# Reading a Mixed Surface: A Nanobody Against a Response Regulator Domain

The target is a response regulator transcription factor from the Terrabacteria group, possibly a single domain of it. Proteins of this family help bacteria turn signals into changes in gene expression. The binder is a nanobody. Structures and outcomes alike are computed by a prediction model, not measured in a laboratory.

Target sequence: MMPQVFPELTDREREILNLIAQGYNNSDIAHRLVLSLKTVANHVSNIFSKLQVADRAQAIIRAREAGLGKE

Parent nanobody sequence: QVQLVESGGGLVQAGGSLRLACIASGRTSSIAIVAWFRQAPGKEREFVAAIYWSTGSSYYGESVKGRFTISRDNAKNTVYLQMNRLKPEDTAVYFCAAVTLDLDSSDPDRYLFFWGQGTQVTVSS

Backbone model:
Amino acid sequence: MMPQVFPELTDREREILNLIAQGYNNSDIAHRLVLSLKTVANHVSNIFSKLQVADRAQAIIRAREAGLGKE
Amino acid sequence: QVQLVESGGGLVQAGGSLRLACIASGRTSSIAIVAWFRQAPGKEREFVAAIYWSTGSSYYGESVKGRFTISRDNAKNTVYLQMNRLKPEDTAVYFCAAVTLDLDSSDPDRYLFFWGQGTQVTVSS
């Protein structure tokens, strides 16, 4: 049985992290998911806090480490 | 914007060592992180190790902790992966990857991701 990657994240947060792993910025994510930029920024802040990452570049690598970002 | 070329792969007996190199060219000042991934036949790509370009801070996948060491030589635009105590399970194509800032974008949150072409590592029993 394969455990769910990043169980501390909500389904929405995991979806956003997958887009971060693909290199999308917050504006791209907001447009793609039909969310406000403020909502995306709040989700990204929560994601970074939960993953204990220092910056977006580290978040991208951590996500790809877990198998996200495939497309 | 950035090109990555891997080298150092080959055939080695179990218990042996290899050192891979990843040479970056192009807009290397934009590099934030360099990482190694690997892909065995019929399996998905697996994270191996990563290093921050500017600080040298590094981290590892669980299956290679204690056996592999990632390092950098920024003067040569090169990242190394020292692989010790190799096992047949380490057999894979090893890919270098880079996360870079998009210097052509006005958005400070825009990052790019680049793959190298890969180098084969084969560990025989």
């Amino acid at each position: 049985m394969m455990p769910q990657v990043f169980p501390e994240l909500t389904d929405r947060e995991r979806e956003i992290l997958n887009l971060i792993a693909q290199g999308y910025n917050n504006s791209d994510i907001a447009h793609r998911l039909v969310l406000s930029l403020k909502t995306v920024a709040n989700h990204v802040s929560n994601i970074f806090s939960k993953l204990q990452v220092a910056d977006r570049a580290q978040a991208i690598i951590r996500a790809r480490e877990a198998g996200l970002g495939k497309e | 914007q950035v090109q990555l070329v891997e080298s150092g792969g080959g055939l080695v007996q179990a218990g042996g060592s290899l050192r891979l190199a990843c040479i970056a060219s192009g807009r290397t000042s934009s590099i934030a992180i360099v990482a190694w991934f690997r892909q065995a036949p019929g399996k998905e790509r697996e994270f191996v190790a990563a290093i921050y370009w500017s600080t040298g801070s590094s981290y590892y996948g669980e299956s290679v902790k204690g056996r592999f060491t990632i390092s950098r030589d920024n003067a040569k635009n090169t990242v190394y992966l020292q692989m010790n105590r190799l096992k047949p399970e380490d057999t894979a194509v090893y890919f270098c990857a880079a996360v870079t800032l998009d210097l052509d974008s006005s958005d400070p949150d825009r990052y790019l991701f680049f793959w190298g072409q890969g180098t084969q590592v084969t560990v025989s029993s």

Numbering is sequential along each chain, not an antibody scheme.

The chemical problem is a mixed surface. One target helix offers a greasy strip, Ala57, Ile60 and Ile61, set among charged neighbors: Arg56, Arg62, Arg64 and Glu65. Nearby lies a polar patch, Asn25 to Asp28, and Lys70 sits at the edge. A binder must cover the grease without stranding the charges.

In the starting model, the binder's Ile33, Phe47, Tyr59, Val99, Tyr111 and Phe113 cover the greasy strip. Its Glu44 pairs with the target's Lys70, and its Arg110 with the target's Asp28.

## Ala50 to Ser, Tyr59 to Asn, Phe113 to Arg

In CDR2, the binder's Ala50 grazes the target's Ile61 and Tyr59 packs against it. In CDR3, Phe113 lies on the target's Ile60 and Arg64. All three residues become more polar.

The combined substitution is computed to be unfavorable, and the parent sequence stays. The model gives no reliable placement for the new side chains. One plausible factor is the loss of nonpolar cover over the isoleucines, though the three effects cannot be separated.

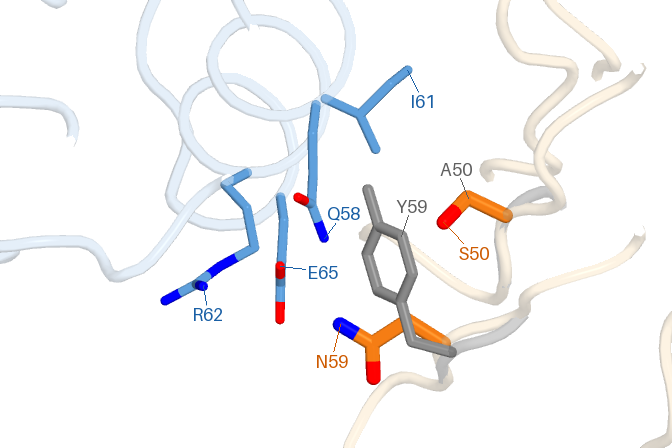
Tyr59 to Asn and Ala50 to Ser, laid onto the earlier design's pose, near target residues Gln58, Ile61, Arg62 and Glu65; old side chains are gray, new ones orange and target residues blue. Only one of the repeated predictions is pictured each time, with dashes for its possible hydrogen bonds; the text goes by what most predictions agree on, which may be fewer bonds.

## Ile33 to Ala

Ile33, in CDR1, packs on the target's Ala57 and Ile61. Alanine keeps the nonpolar character but removes most of the bulk.

The predicted effect is neutral, and the parent sequence is retained. The position of Ala33 is not confidently modeled, so the contacts do not show how the loss of bulk is tolerated.

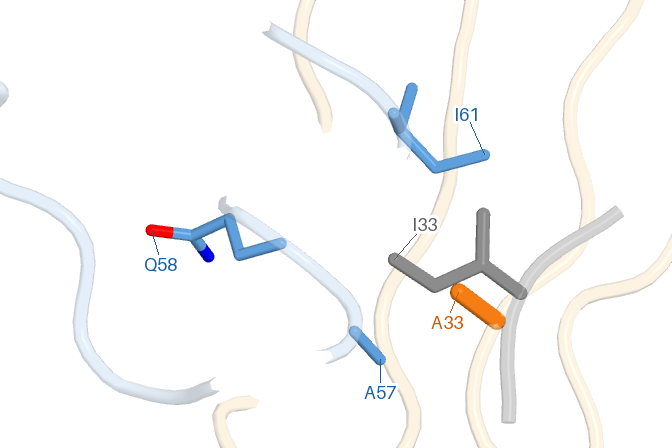
Ile33 to Ala beside target residues Ala57, Gln58 and Ile61.

## Ala35 to Ser

Ala35, also in CDR1, makes only slight contact with the target's Ile61. Serine is similar in size but adds a hydroxyl group.

This single substitution is predicted to destabilize the complex, so Ala35 remains. No dependable interface is modeled for Ser35. Since size hardly changes, the likely cause is the polar group placed in nonpolar surroundings.

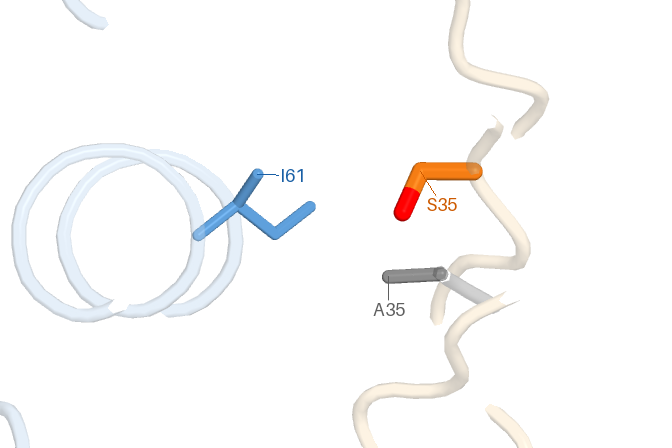
Ala35 to Ser beside the target's Ile61.

## Asp107 to Ser, Phe113 to Arg

Both positions are in CDR3. Asp107 hydrogen-bonds to the target's Asn25, while Phe113 packs on Ile60 and Arg64. Serine shortens the first side chain and removes its charge; arginine replaces an aromatic ring with a positive charge.

The pair brings a predicted loss and is not carried forward. Neither new residue has a trustworthy pose. Arginine at 113 would bring like charge toward the target's Arg64, a possible contributor, but the change at 107 may also matter.

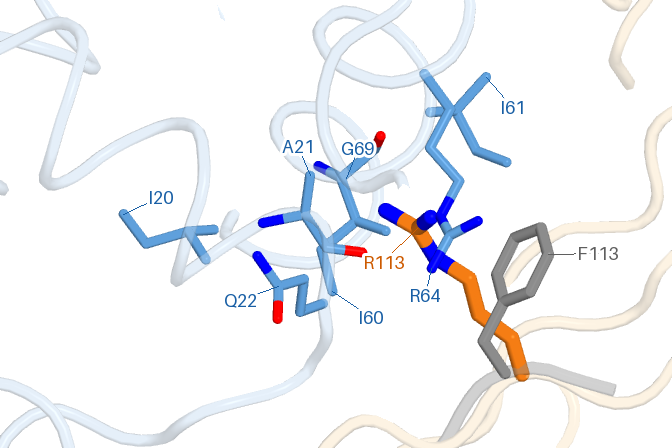
Phe113 to Arg, laid onto the earlier design's pose, near target residues Ile20, Ala21, Gln22, Ile60, Ile61, Arg64 and Gly69.

## Ala32 to Pro, Ile33 to Leu, Tyr52 to Glu

In CDR1, Ala32 brushes the target's Ala57 and Ile33 packs on Ala57 and Ile61. In CDR2, Tyr52 hydrogen-bonds to the target's Asp55 and rests on Gln58. The substitutions introduce a rigid proline, a reshaped nonpolar side chain and a negative charge.

Together they are computed to be unfavorable; the parent sequence is unchanged. The model cannot place them with confidence. Glutamate near the target's Asp55 would set two negative charges close together, which may explain part of the loss.

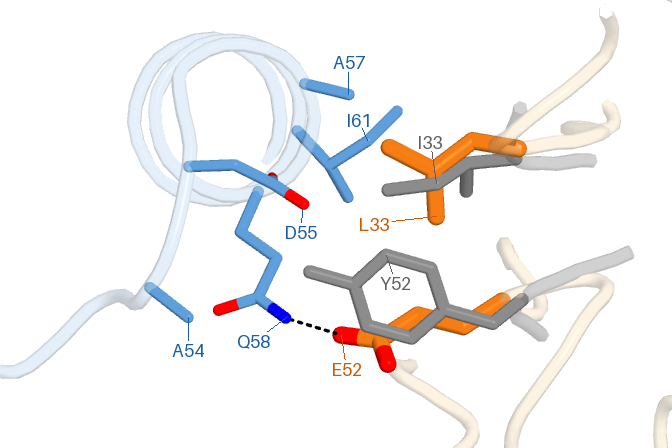
Ile33 to Leu and Tyr52 to Glu near target residues Ala54, Asp55, Ala57, Gln58 and Ile61.

## Asp107 to Gln, Phe113 to Tyr

The same two CDR3 positions change again. Glutamine removes the charge of Asp107, which bonds to the target's Asn25, but stays polar. Tyrosine keeps the ring of Phe113, which covers Ile60 and Arg64, and adds a hydroxyl.

This step, too, is a predicted loss, and both original residues stay. With no settled pose for either newcomer, the contacts do not reveal which substitution is responsible.

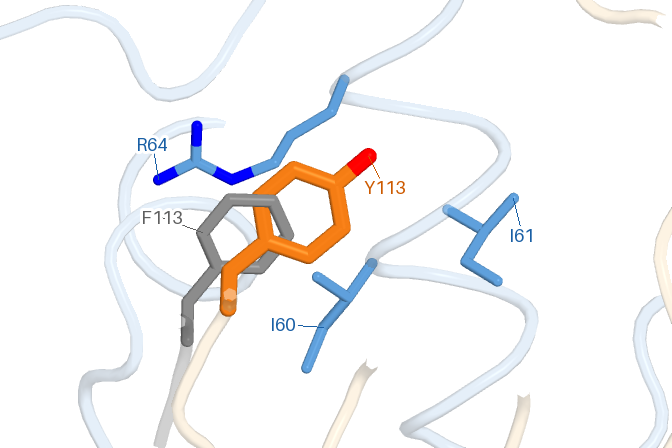
Phe113 to Tyr beside target residues Ile60, Ile61 and Arg64.

## Ile33 to Trp, Tyr111 to Asp

Ile33 packs on the target's Ala57 and Ile61. Tyr111, in CDR3, spreads over Arg56, Ala57 and Ile60. One substitution adds a large aromatic group; the other replaces an aromatic ring with a small, negatively charged side chain.

The combination is predicted to destabilize the complex and is set aside. Neither residue is placed reliably. Losing Tyr111's nonpolar surface over Ala57 and Ile60 is a reasonable suspect, but the bulk of Trp33 could also contribute.

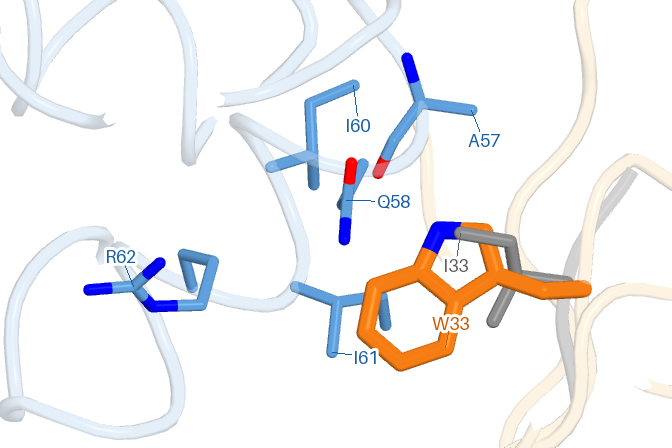
Ile33 to Trp, laid onto the earlier design's pose, near target residues Ala57, Gln58, Ile60, Ile61 and Arg62.

## Arg110 to Asp

Arg110, in CDR3, forms a salt bridge with the target's Asp28. Aspartate reverses its charge.

The single substitution is computed to be unfavorable, and Arg110 is kept. Asp110 has no confident pose, but the likely reason is simple: an attraction between opposite charges gives way to two negative charges facing the same region.

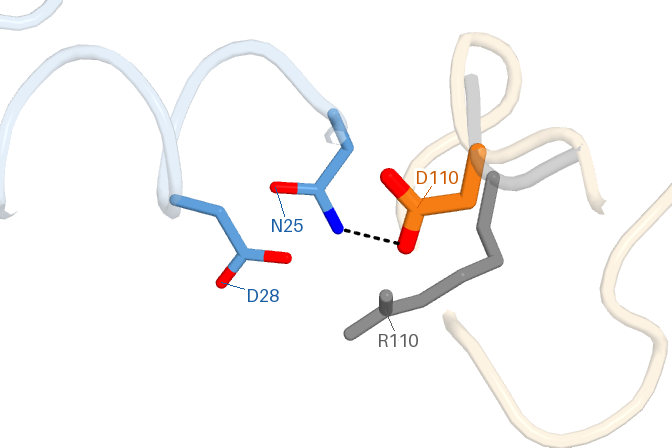
Arg110 to Asp beside target residues Asn25 and Asp28.

## Tyr59 to Arg

Tyr59, in CDR2, packs on the target's Ile61. Arginine exchanges the aromatic ring for a long, positively charged side chain.

Here the model reports a predicted gain, and Arg59 enters the parent sequence. It forms a salt bridge with the target's Glu65 and packs along Arg62, despite the like charge there. The binder's Ala35 and Phe37 now pack on Ile61. The new charge pairing probably outweighs the nearby repulsion.

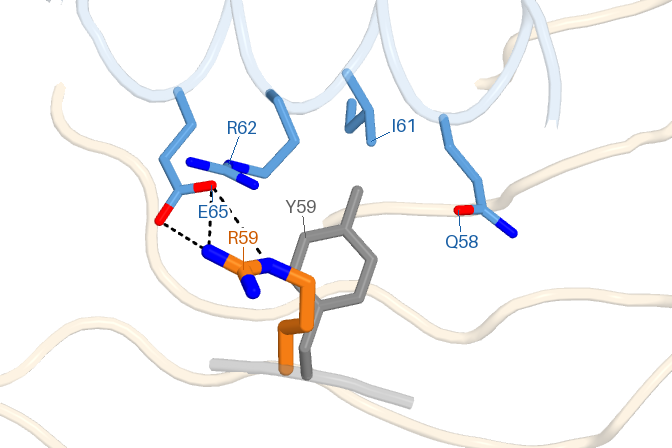
Tyr59 to Arg near target residues Gln58, Ile61, Arg62 and Glu65.

## Pro108 to Asp

Pro108, in CDR3, has no steady contact with the target. Aspartate replaces a rigid, nonpolar residue with a charged one.

The outcome is predicted to be essentially unchanged, so Pro108 remains. Asp108 finds no steady partner either, while neighboring Asp107 loses its packing on the target's Asn25. Without a new contact, there is little to suggest a benefit.

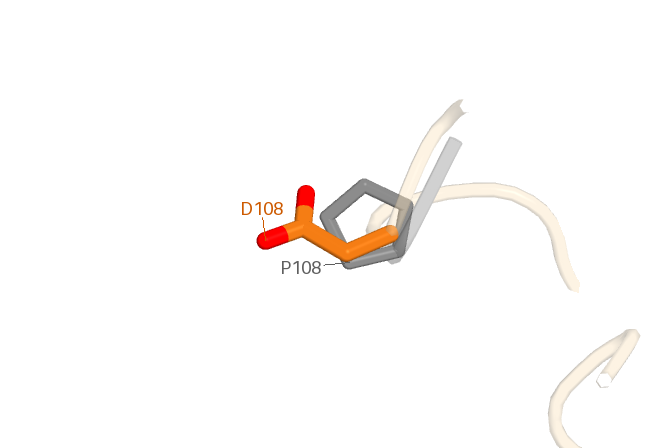
Pro108 to Asp, with no target residue close enough to be drawn.

## Tyr52 to Phe, Pro108 to Asp

Asp108 returns, now with a CDR2 substitution. In the parent sequence Tyr52 packs on the target's Gln58, and Pro108 still lacks a steady contact. Phenylalanine keeps the ring of Tyr52 but drops its hydroxyl.

The pair gives a large predicted gain, and both substitutions are carried forward. The binder shifts on the surface. Phe52 now covers Ala57, Gln58 and Ile61, and Asp108 packs on Asn25. A less polar ring suits the greasy strip, but Phe52 is not tested alone; Asp108 alone was neutral, so the two may depend on each other.

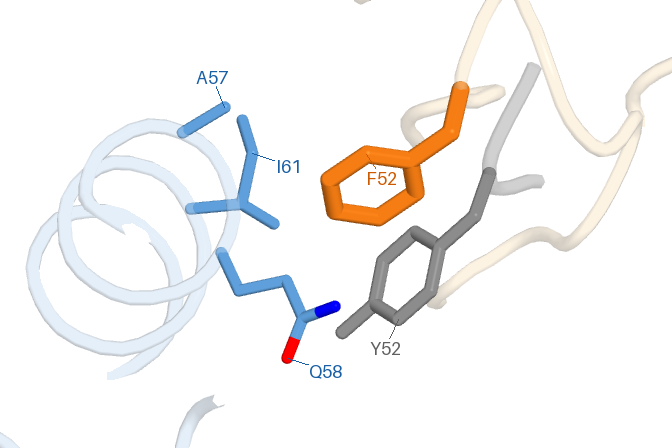
Tyr52 to Phe beside target residues Ala57, Gln58 and Ile61.

## Arg59 to Gln, Asp107 to Tyr

Arg59 bridges to the target's Glu65 and packs on Ile61 and Arg62. Asp107 now only skims Asn25 and Ser27. Glutamine removes the positive charge at 59; tyrosine brings a bulky ring to 107.

This is a large predicted loss, and the parent sequence stands. The new residues lack a dependable pose. Uncharged Gln59 cannot form the salt bridge with Glu65, a likely factor, though Tyr107 may share the blame.

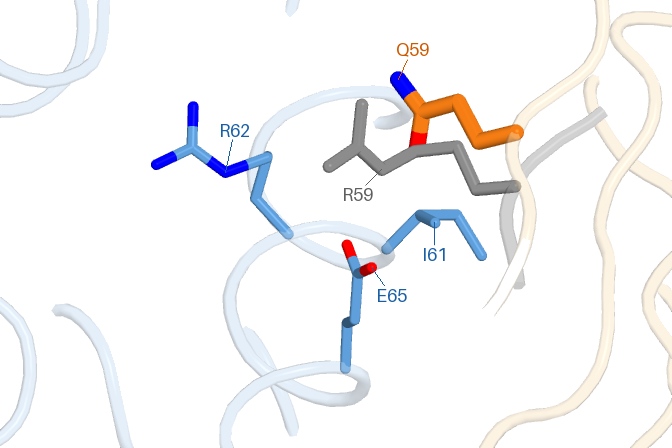
Arg59 to Gln near target residues Ile61, Arg62 and Glu65.

## Phe52 to Met, Asp107 to Glu

Phe52 packs on the target's Ala57, Gln58 and Ile61, and Asp107 lightly touches Asn25 and Ser27. Methionine is nonpolar but not aromatic; glutamate keeps the charge on a longer side chain.

The pair is predicted to destabilize the complex strongly and is not adopted. Met52 retains only Gln58, and Glu107 grazes Ser27. Elsewhere, Glu44 no longer packs on Lys70, nor Phe47 on Arg64. The reduced cover over the greasy strip fits the loss, without proving that position 52 alone causes it.

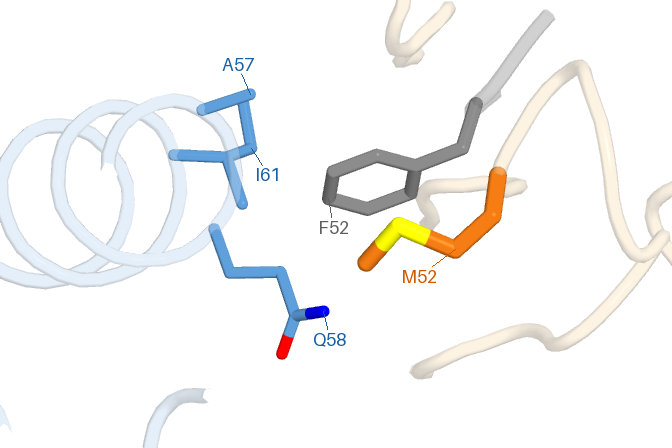
Phe52 to Met beside target residues Ala57, Gln58 and Ile61.

## Arg59 to Lys, Tyr111 to Trp

Arg59 holds its salt bridge to the target's Glu65. Tyr111 packs on Arg56, Ala57 and Ile60, and its backbone hydrogen-bonds to the backbone of Gly23. Lysine preserves positive charge; tryptophan preserves aromaticity but is larger.

Even these conservative substitutions are together computed to be highly unfavorable, so both originals stay. Neither replacement has a reliable pose, and the contacts do not say which one does the damage.

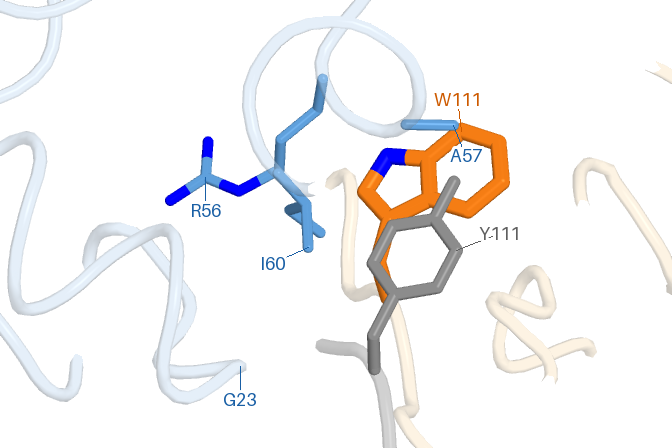
Tyr111 to Trp near target residues Gly23, Arg56, Ala57 and Ile60.

## Arg59 to Tyr, Asp109 to Asn

This step restores tyrosine at 59, replacing the arginine that pairs with the target's Glu65. In CDR3, Asp109 lightly touches Gly23, Tyr24, Asn25 and Arg56; asparagine removes its charge.

A large predicted loss follows, and the parent sequence is retained. Tyr59 merely grazes Ile61 and Arg62, while Asn109 still brushes Asn25 and Arg56. Asp107 gains a hydrogen bond to Asn25, evidently without compensating. The missing salt bridge is a likely contributor, but Asn109 is not isolated.

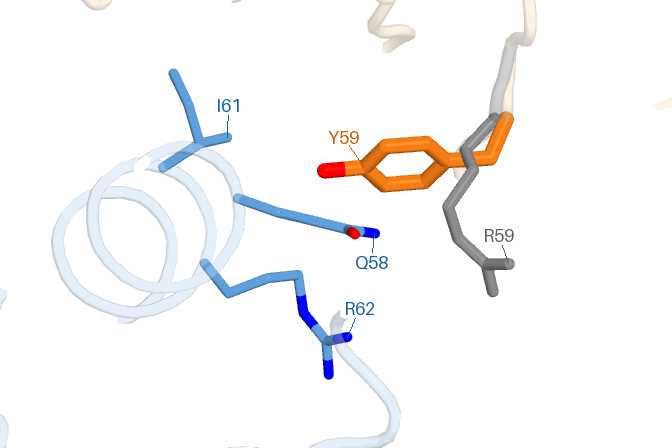
Arg59 to Tyr, with the old binder laid onto the new pose, near target residues Gln58, Ile61 and Arg62.

## Phe52 to Val, Tyr111 to Met

Phe52 covers the target's Ala57, Gln58 and Ile61; Tyr111 covers Arg56, Ala57 and Ile60. Both aromatic rings give way to nonpolar side chains without rings.

The pair is predicted to be strongly destabilizing and is rejected. Met111 keeps its packing partners, but Val52 barely reaches Gln58. Binder residues Phe47, Ala50 and Arg59 also lose packing. Valine's smaller size may leave the strip poorly covered, though the methionine could still contribute.

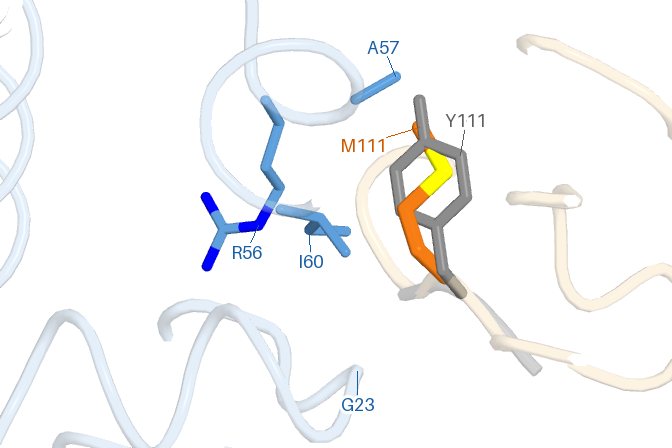
Tyr111 to Met near target residues Gly23, Arg56, Ala57 and Ile60.

## Val34 to Met, Ser58 to Thr, Asp109 to Ile

Val34 in CDR1 and Ser58 in CDR2 have no steady target contact. Asp109 lightly touches Gly23, Tyr24, Asn25 and Arg56. The substitutions add nonpolar bulk at each position and remove the charge at 109.

The set is computed to be favorable, and all three enter the parent sequence. Met34 and Thr58 still make no steady contact, and Ile109 only brushes Tyr24, Asn25 and Arg56. The visible improvement is at neighboring Asp108: its backbone hydrogen-bonds to Asn25, and its side chain to the backbone of Asn26 and Ser27. How the substitutions bring this about, and which matters most, remains unresolved.

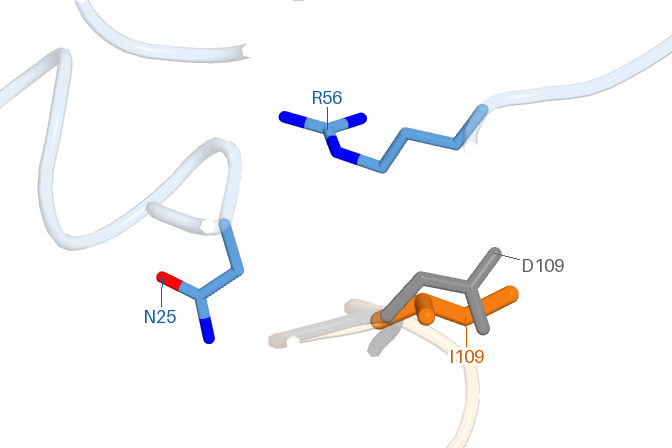
Asp109 to Ile beside target residues Asn25 and Arg56.

## The final sequence

The last parent sequence is the overall best, with a large predicted gain over the starting design. It carries Met34, Phe52, Thr58, Arg59, Asp108 and Ile109.

Final nanobody sequence: QVQLVESGGGLVQAGGSLRLACIASGRTSSIAIMAWFRQAPGKEREFVAAIFWSTGSTRYGESVKGRFTISRDNAKNTVYLQMNRLKPEDTAVYFCAAVTLDLDSSDDIRYLFFWGQGTQVTVSS

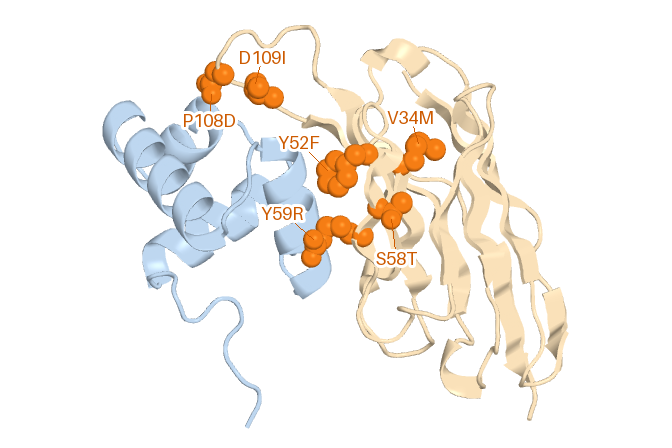
The whole final complex, with the target in pale blue, the binder in pale orange and the side chains that differ from the start as orange spheres.

## What this target wants from a binder

The predictions favor nonpolar cover over the target's Ala57, Ile60 and Ile61. At 52, phenylalanine is the best residue seen; methionine and valine lose contacts, though each was tested with a partner. Tyr111 and Phe113 also cover this strip, and every combination that replaced either was unfavorable. Position 35 favors a small, nonpolar residue: serine alone was harmful. Position 33 is more forgiving, since alanine alone was neutral.

Charges need matching partners. Arg59 suits the target's Glu65, and its benefit was isolated; later replacements, even lysine, failed only in combinations. Arg110 suits Asp28, and reversing its charge alone was unfavorable. Glu44 pairs with Lys70 throughout the favored designs, although it was never varied.

The polar patch from Asn25 to Ser27 welcomes Asp108, but only in the right setting, because that substitution alone was neutral. Asp107 is best left alone on present evidence, since every combination that changed it lost ground. Ile109 belongs to a favorable set, but its own value is unknown.

The predictions therefore advise against polar groups facing the isoleucines, negative charge near Asp28 and the loss of Arg59's partnership with Glu65.